Nanobody designs against an SLT transglycosylase domain

A glutamate, set right beside an arginine in a helix, stood out in a site otherwise rich in tyrosines. The site belonged to the target, a transglycosylase SLT domain-containing protein from Alphaproteobacteria, and the binder was a nanobody (VHH). All structures and effects on binding below were computed, so they are informed guesses rather than measurements.

Target sequence: MLLGYAGSERGTLDGLIAHYATQYDVPEHLVRRVIVRESNYNPAARNGPYYGLMQISHATARGMGYRGEPAGLLDAETNLRYAVRYLAGAYMTAGHNDDRAVQFYARGYYYDAKRLGLLEKSGLR

Starting nanobody: QVQLQESGGGSVQAGGSLKLSCAASGRTFSDLYMGWFRQAPGQDREFVATIEPGGGTDYADSVKGRFTISRDNAKNTGYLQMNSLKPEDTAVYYCAASEDRKLFADETISYWGQGTQVTVSS

Predicted structure:
Amino acid sequence: MLLGYAGSERGTLDGLIAHYATQYDVPEHLVRRVIVRESNYNPAARNGPYYGLMQISHATARGMGYRGEPAGLLDAETNLRYAVRYLAGAYMTAGHNDDRAVQFYARGYYYDAKRLGLLEKSGLR
Amino acid sequence: QVQLQESGGGSVQAGGSLKLSCAASGRTFSDLYMGWFRQAPGQDREFVATIEPGGGTDYADSVKGRFTISRDNAKNTGYLQMNSLKPEDTAVYYCAASEDRKLFADETISYWGQGTQVTVSS
Repeated sequence: MLLGYAGSERGTLDGLIAHYATQYDVPEHLVRRVIVRESNYNPAARNGPYYGLMQISHATARGMGYRGEPAGLLDAETNLRYAVRYLAGAYMTAGHNDDRAVQFYARGYYYDAKRLGLLEKSGLR
Repeated sequence: QVQLQESGGGSVQAGGSLKLSCAASGRTFSDLYMGWFRQAPGQDREFVATIEPGGGTDYADSVKGRFTISRDNAKNTGYLQMNSLKPEDTAVYYCAASEDRKLFADETISYWGQGTQVTVSS
């Protein structure tokens, strides 16, 4: 079923954002906040080891289950699929606080999750 | 391969200051994200501060306003200036570096120093 009149690329991206936010139980507005911060909706963004909409590294994406080549993370859906999973761990570790989740997404949260006993639930183990 | 060596630890009275250094060798430091972590006895390591290759910084709430992280890429060295020290800051301080902005997302891709002891007496 189509969600209204969605012939634009932005309409399709909105659907992908909603899908992965729902799949990983992350507020959609938080996903969008990270996208703005990381790439301003540029799926081709590259900064050092970081790729695409949510600026995830290949190493981090592999930890989230990605098995493709680094450049595949420039595909919008692929990027969201793995980076929203990583954000979900940050959100959980942040106690569902948006500001802290953005901080954790940006700097990493492995030891924060370990101290809280959340490594397995966040997908870091 | 990156090798990290901390220095500048020691003992100081509460209210005092220390500056830690982290000398990097083995590859160019300028491409790396670096951070400081600390571990008190019986505790897991906890985040203290991080600095990006471009100079952006972030701090744990417990040290904001008291600690300052910096880097000198020409010397391949990072620093942690610690002011207004409290007994609660007593810990082994570890320098860490990674190619990944999200430091320690996977422990196997991060480089760690040996640690330097900081002791703050009341």

Residues were numbered sequentially along each chain, not by an antibody scheme. Each design added swaps to the working design, the best so far, and was compared with it. At the start, the binder's CDR3 lay along target Y50, Y86, R107 and Y111, with binder R101 salt-bridged to that glutamate, E38.

Design 1. Binding after D100N+L103Y was predicted to deteriorate. In CDR3, D100 had hydrogen-bonded to target Y50, and the backbone of L103 had paired with that of target R107. The swaps removed a charge and added a bulky ring. The variant could not be placed reliably, which left their separate effects unknown.

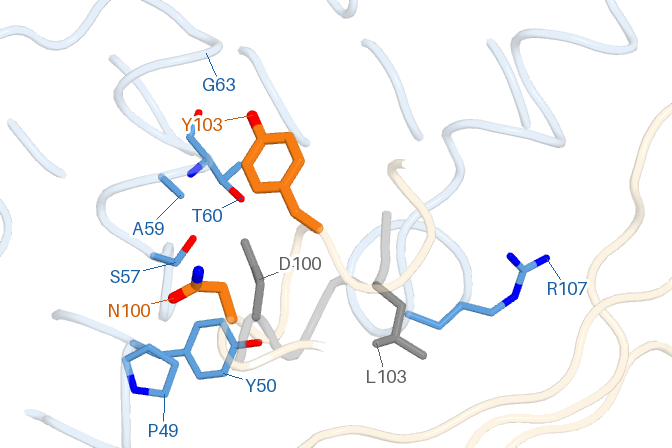
D100N+L103Y superimposed on the earlier pose near target Y50 and R107, with old side chains gray, new ones orange and target residues blue. These views use one predicted model apiece and draw its polar contacts as dashes; some don't hold up in repeat predictions, and the text doesn't count them.

Design 2. The T50R+A105V variant was expected to bind more weakly than the working design. T50 in CDR2 had grazed target R107, and A105 in CDR3 had rested against target Y86. No dependable pose emerged. A new arginine might have repelled R107, or the branched valine might have crowded Y86.

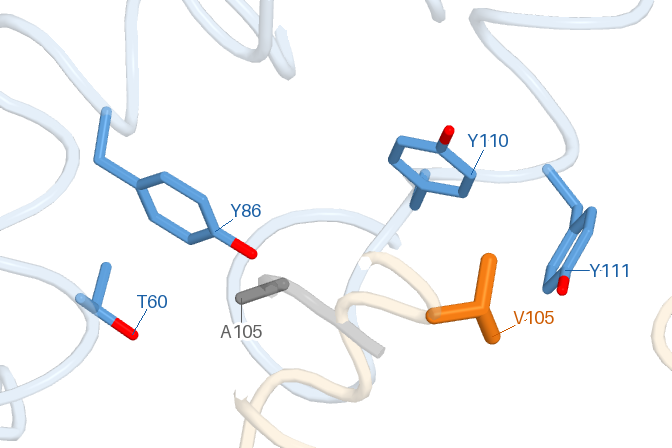
A105V superimposed on the earlier pose near target Y86, Y110 and Y111.

Design 3. For K102L+F104L, the prediction was essentially unchanged binding, and the working design stayed. In CDR3, K102 had lain against target Y86, Y105 and R107 and made a backbone hydrogen bond to Y50, whereas leucine only brushed R107 and G108. Position 104 moved from target Y111 to Y86. Binder A105 gained target Y110, while binder E46 lost its salt bridge to target R115. Neither original side chain seemed essential in this pose.

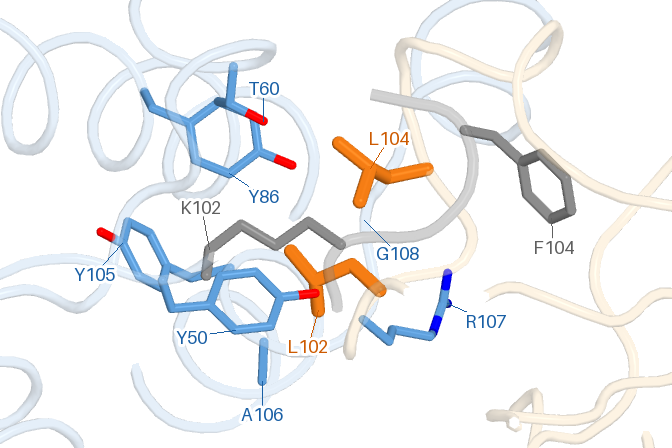
K102L+F104L with target Y50, Y86, R107 and G108.

Design 4. L103R+A105R came out worse in the prediction. Two long cations replaced the CDR3 residues that had met target R107 and Y86, and the modelled complex became uncertain. Crowding or repulsion from R107 could have been responsible.

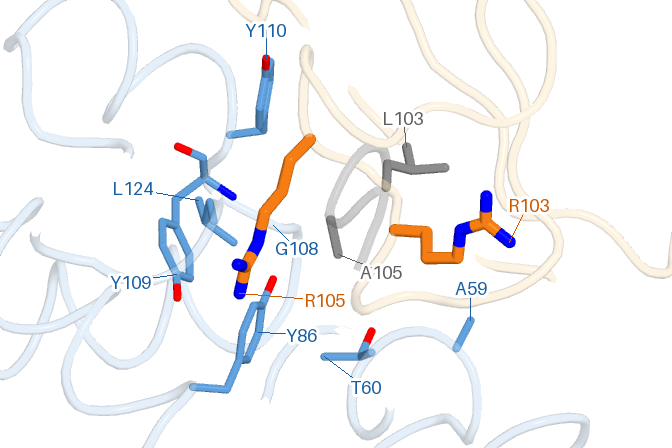
L103R+A105R superimposed on the earlier pose near target Y86, Y109 and Y110.

Design 5. With Y33P+L103Y, modelled binding declined. Y33 in CDR1 had made no lasting contact, but proline could have distorted the backbone there. As in design 1, tyrosine replaced the leucine that paired with target R107, and again no clear pose formed, casting some suspicion on that shared swap.

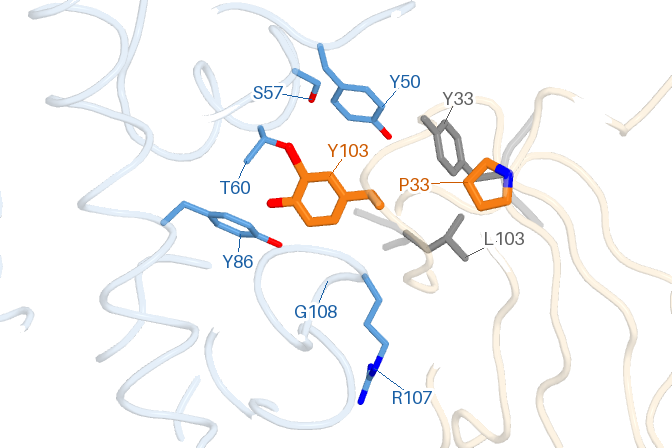
Y33P+L103Y with target Y50, Y86 and R107.

Design 6. One would have expected D100E+L103I to loosen the hold on the target. Both CDR3 swaps were conservative, lengthening the acid that bonded to target Y50 and moving a branch nearer the backbone that paired with target R107. Even so, the binder found no settled position, suggesting that this pose was sensitive to small changes in shape.

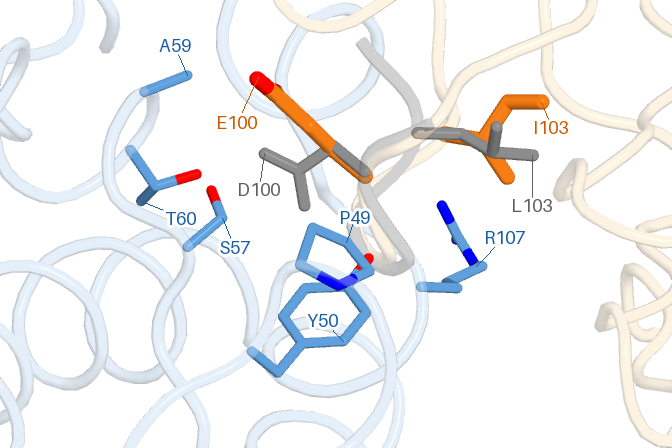
D100E+L103I superimposed on the earlier pose near target Y50, S57 and R107.

Design 7. The verdict on Y33F+D58N was improved predicted binding, and it became the working design. Without its hydroxyl, the CDR1 ring went from no stable contact to lying against target Y50. In CDR2, D58 had only touched target Q103, while the neutral asparagine hydrogen-bonded to it and reached R107. These gains apparently outweighed losing the salt bridge from binder E46 to target R115, though neither swap could be credited alone.

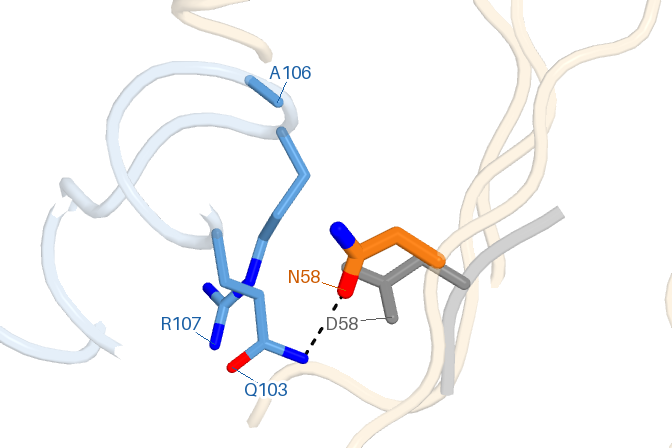
D58N with target Q103, A106 and R107.

Design 8. K102R+L103K was computed to bind better and was carried forward. The pose shifted. In CDR3, K102 had by then been resting on target T60 and Y86, but arginine lay against R37 and E38 and hydrogen-bonded to the R37 backbone. The nearby acid may have offset the approach of two positive charges. Position 103 had no lasting contact before or after, so its part was unclear.

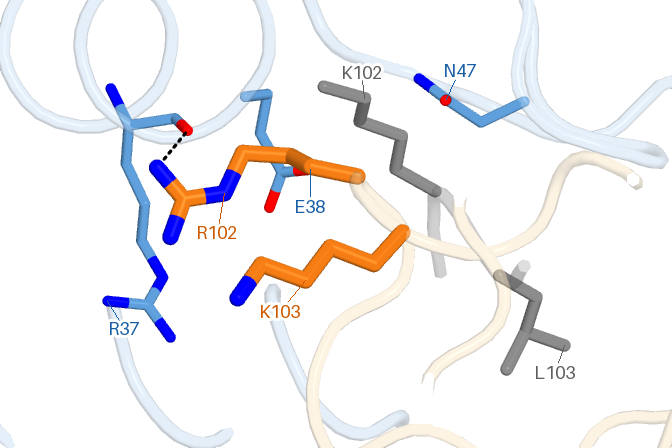
K102R+L103K, old binder superimposed on the new pose, with target R37, E38 and N47.

Design 9. Predicted binding after F33Y+N58D deteriorated sharply. In the shifted pose, binder F33 had touched target Y50, while binder N58 had sat against target P49 and hydrogen-bonded to S57. Undoing design 7 left no reliable pose, so at least one of its swaps appeared to matter here too.

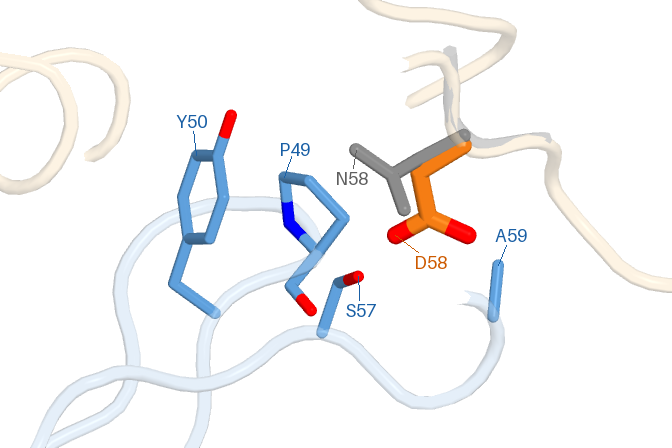
N58D superimposed on the earlier pose near target P49, Y50 and S57.

Design 10. The N58D+I109A variant was expected to bind far more weakly, and its placement was uncertain. Unlike asparagine, an aspartate side chain cannot donate a hydrogen bond, and its charge may have suited target P49 and S57 poorly. I109 in CDR3 had not engaged the target, although it could have supported the loop.

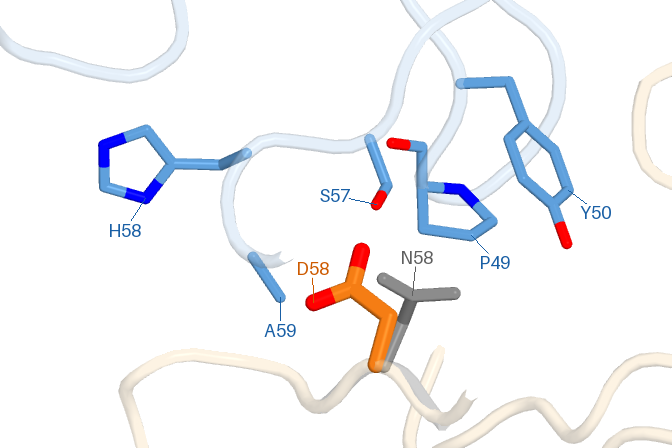
N58D superimposed on the earlier pose near target P49, S57 and H58.

Design 11. For S30V+F33Y, the forecast was much poorer binding. Both swaps lay in CDR1, and the pose moved. Valine lost the faint contact that S30 had made with target R107, and tyrosine only skimmed target Y50, where phenylalanine had rested. The added hydroxyl may have been hard to accommodate.

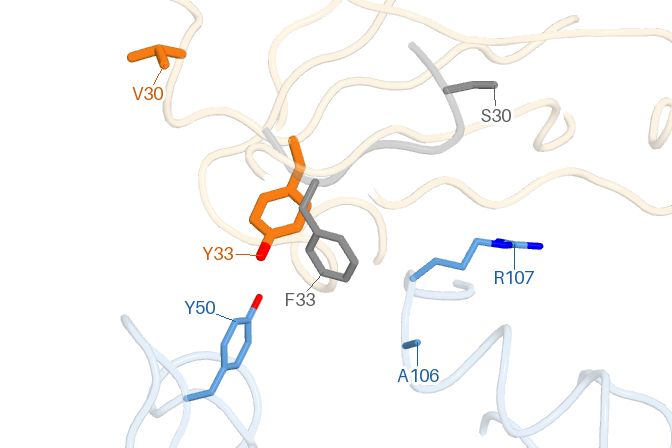
S30V+F33Y with target Y50, A106 and R107.

Design 12. N58D+R102K came out far worse in the prediction, with no trustworthy pose. It altered both the CDR2 contact with target P49 and S57 and the CDR3 contact with target R37 and E38. Lysine kept the charge but lacked arginine's flat hydrogen-bonding group. Since N58D had already accompanied large drops, the cost of lysine could not be judged.

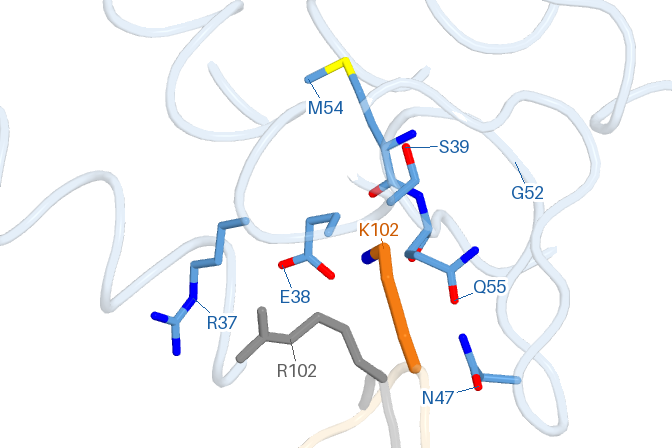
R102K superimposed on the earlier pose near target R37, E38 and N47.

Design 13. With P53S+R101S, modelled binding weakened. R101 in CDR3 had salt-bridged target E38, lain against Y50 and hydrogen-bonded to the backbone of Q55, Y105 and A106. The short serine only grazed Y50, R107 and G108, and in CDR2 the contact of P53 with target R107 vanished. As the pose shifted, binder R102 picked up target Y50 and A106, perhaps softening the loss.

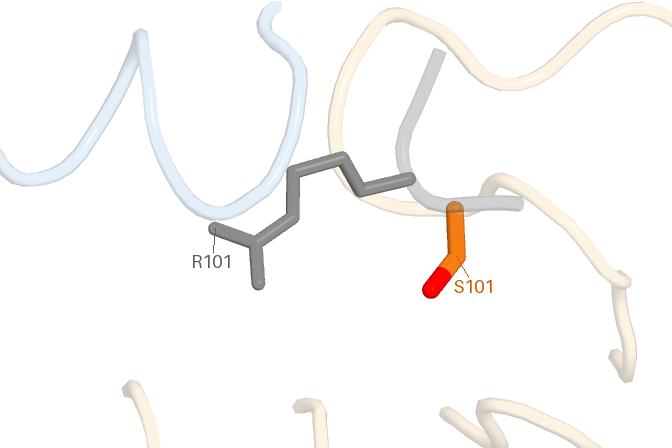
R101S, old binder superimposed on the new pose, with no target residue near enough to draw.

Design 14. One would have expected S30T+D100S to bind much less tightly. The binder had no well-defined position, although S30 in CDR1 had only brushed target R107 and D100 in CDR3 no longer held any target residue. The contacts did not explain the drop.

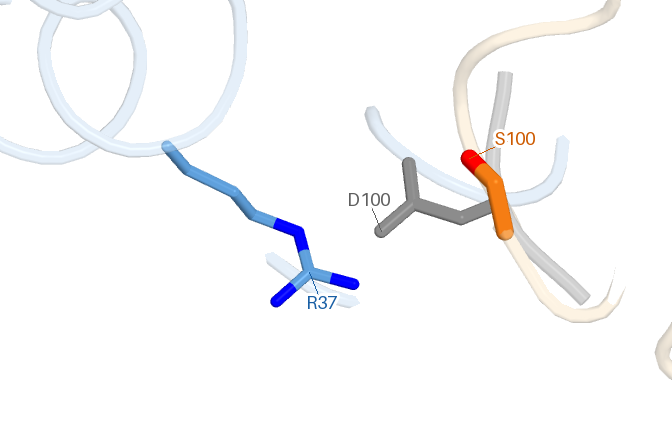
D100S superimposed on the earlier pose near target R37.

Design 15. The verdict on G55W+N58S was far poorer predicted binding, without a dependable pose. In CDR2, tryptophan replaced a glycine that had just reached target Y111, which may have strained or crowded the loop. Serine may also have been too short to reproduce the contacts of N58 with target P49 and S57.

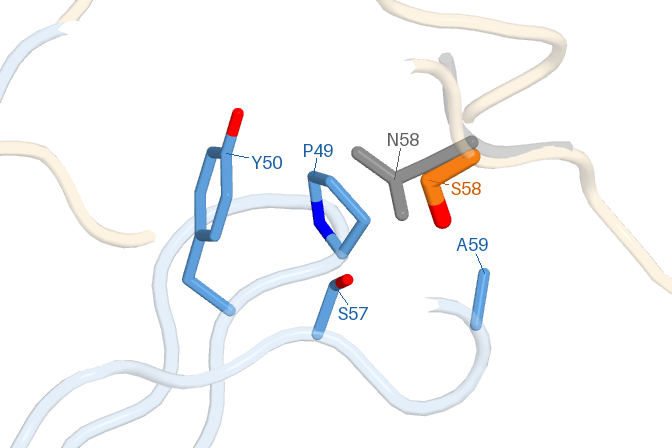
N58S superimposed on the earlier pose near target P49, Y50 and S57.

Design 16. D31Y+I51Y was computed to bind far better and became the working design. In CDR1, D31 gave up a salt bridge to target R107, and the new tyrosine lay against target Y111. The pose shifted, bringing binder F33 onto target R107 and G108 and framework F47 onto target G48, while binder R101 lost its bond to the target A106 backbone. Broader aromatic contact plausibly outweighed the ion pair. Position 51 in CDR2 had no stable contact either way, but could have helped indirectly.

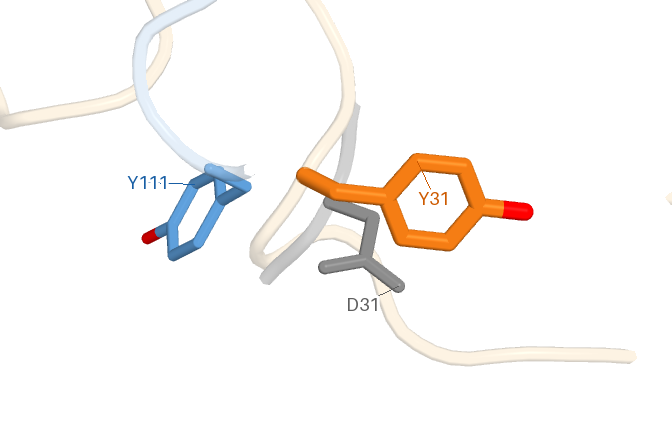
D31Y, old binder superimposed on the new pose, with target Y111.

Design 17. Predicted binding after F33Y+A105D deteriorated steeply, and the pose changed. In CDR1, position 33 left target R107 and G108 and only grazed Y50. In CDR3, A105 had rested on target Y50, whereas aspartate sat against Y110. Both swaps made nonpolar contact points more polar, which probably disfavored burying them.

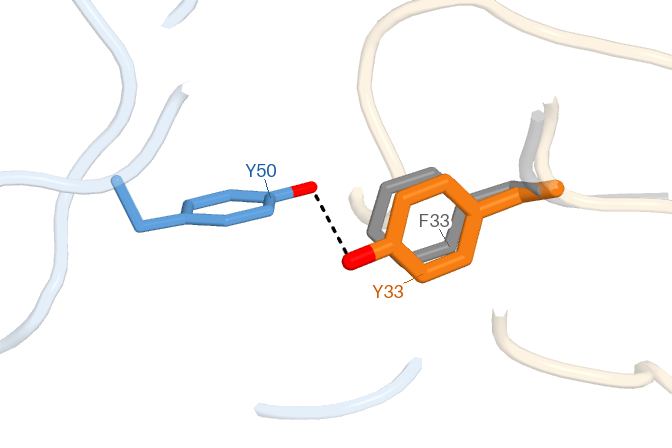
F33Y, old binder superimposed on the new pose, with target Y50.

Design 16 was the best overall, carrying D31Y+Y33F+I51Y+D58N+K102R+L103K. It was predicted to bind far better than the start, with moderate confidence in the modelled interface.

Final nanobody: QVQLQESGGGSVQAGGSLKLSCAASGRTFSYLFMGWFRQAPGQDREFVATYEPGGGTNYADSVKGRFTISRDNAKNTGYLQMNSLKPEDTAVYYCAASEDRRKFADETISYWGQGTQVTVSS

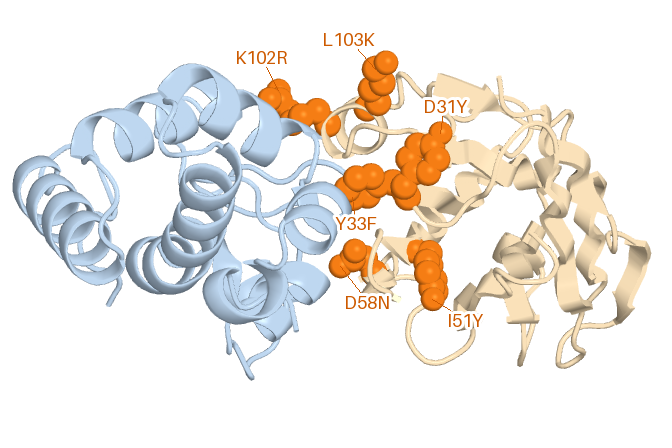
The final complex, with the target pale blue, the binder pale orange and side chains differing from the start as orange spheres.

The predictions favored arginines at binder positions 101 and 102, both salt-bridged to target E38, with R101 also bonding to the target backbone at Q55 and Y105. They favored aromatic rings in CDR1, with Y31 against target Y111 and F33 against R107 and G108. At binder position 58 they favored a neutral amide, which finally lay against target P49 and bonded to the backbone of H58 and A59. Binder A105 offered a small nonpolar contact to target Y50, binder E52 hydrogen-bonded to target S57 and T60, and framework K64 paired with target E69.

The swaps to avoid, on these predictions, were a return to tyrosine at binder position 33, aspartate or serine at 58, shortening R101, and larger or charged residues at 105. Every design had changed two residues, so these preferences rested on patterns and contacts rather than on isolated swaps.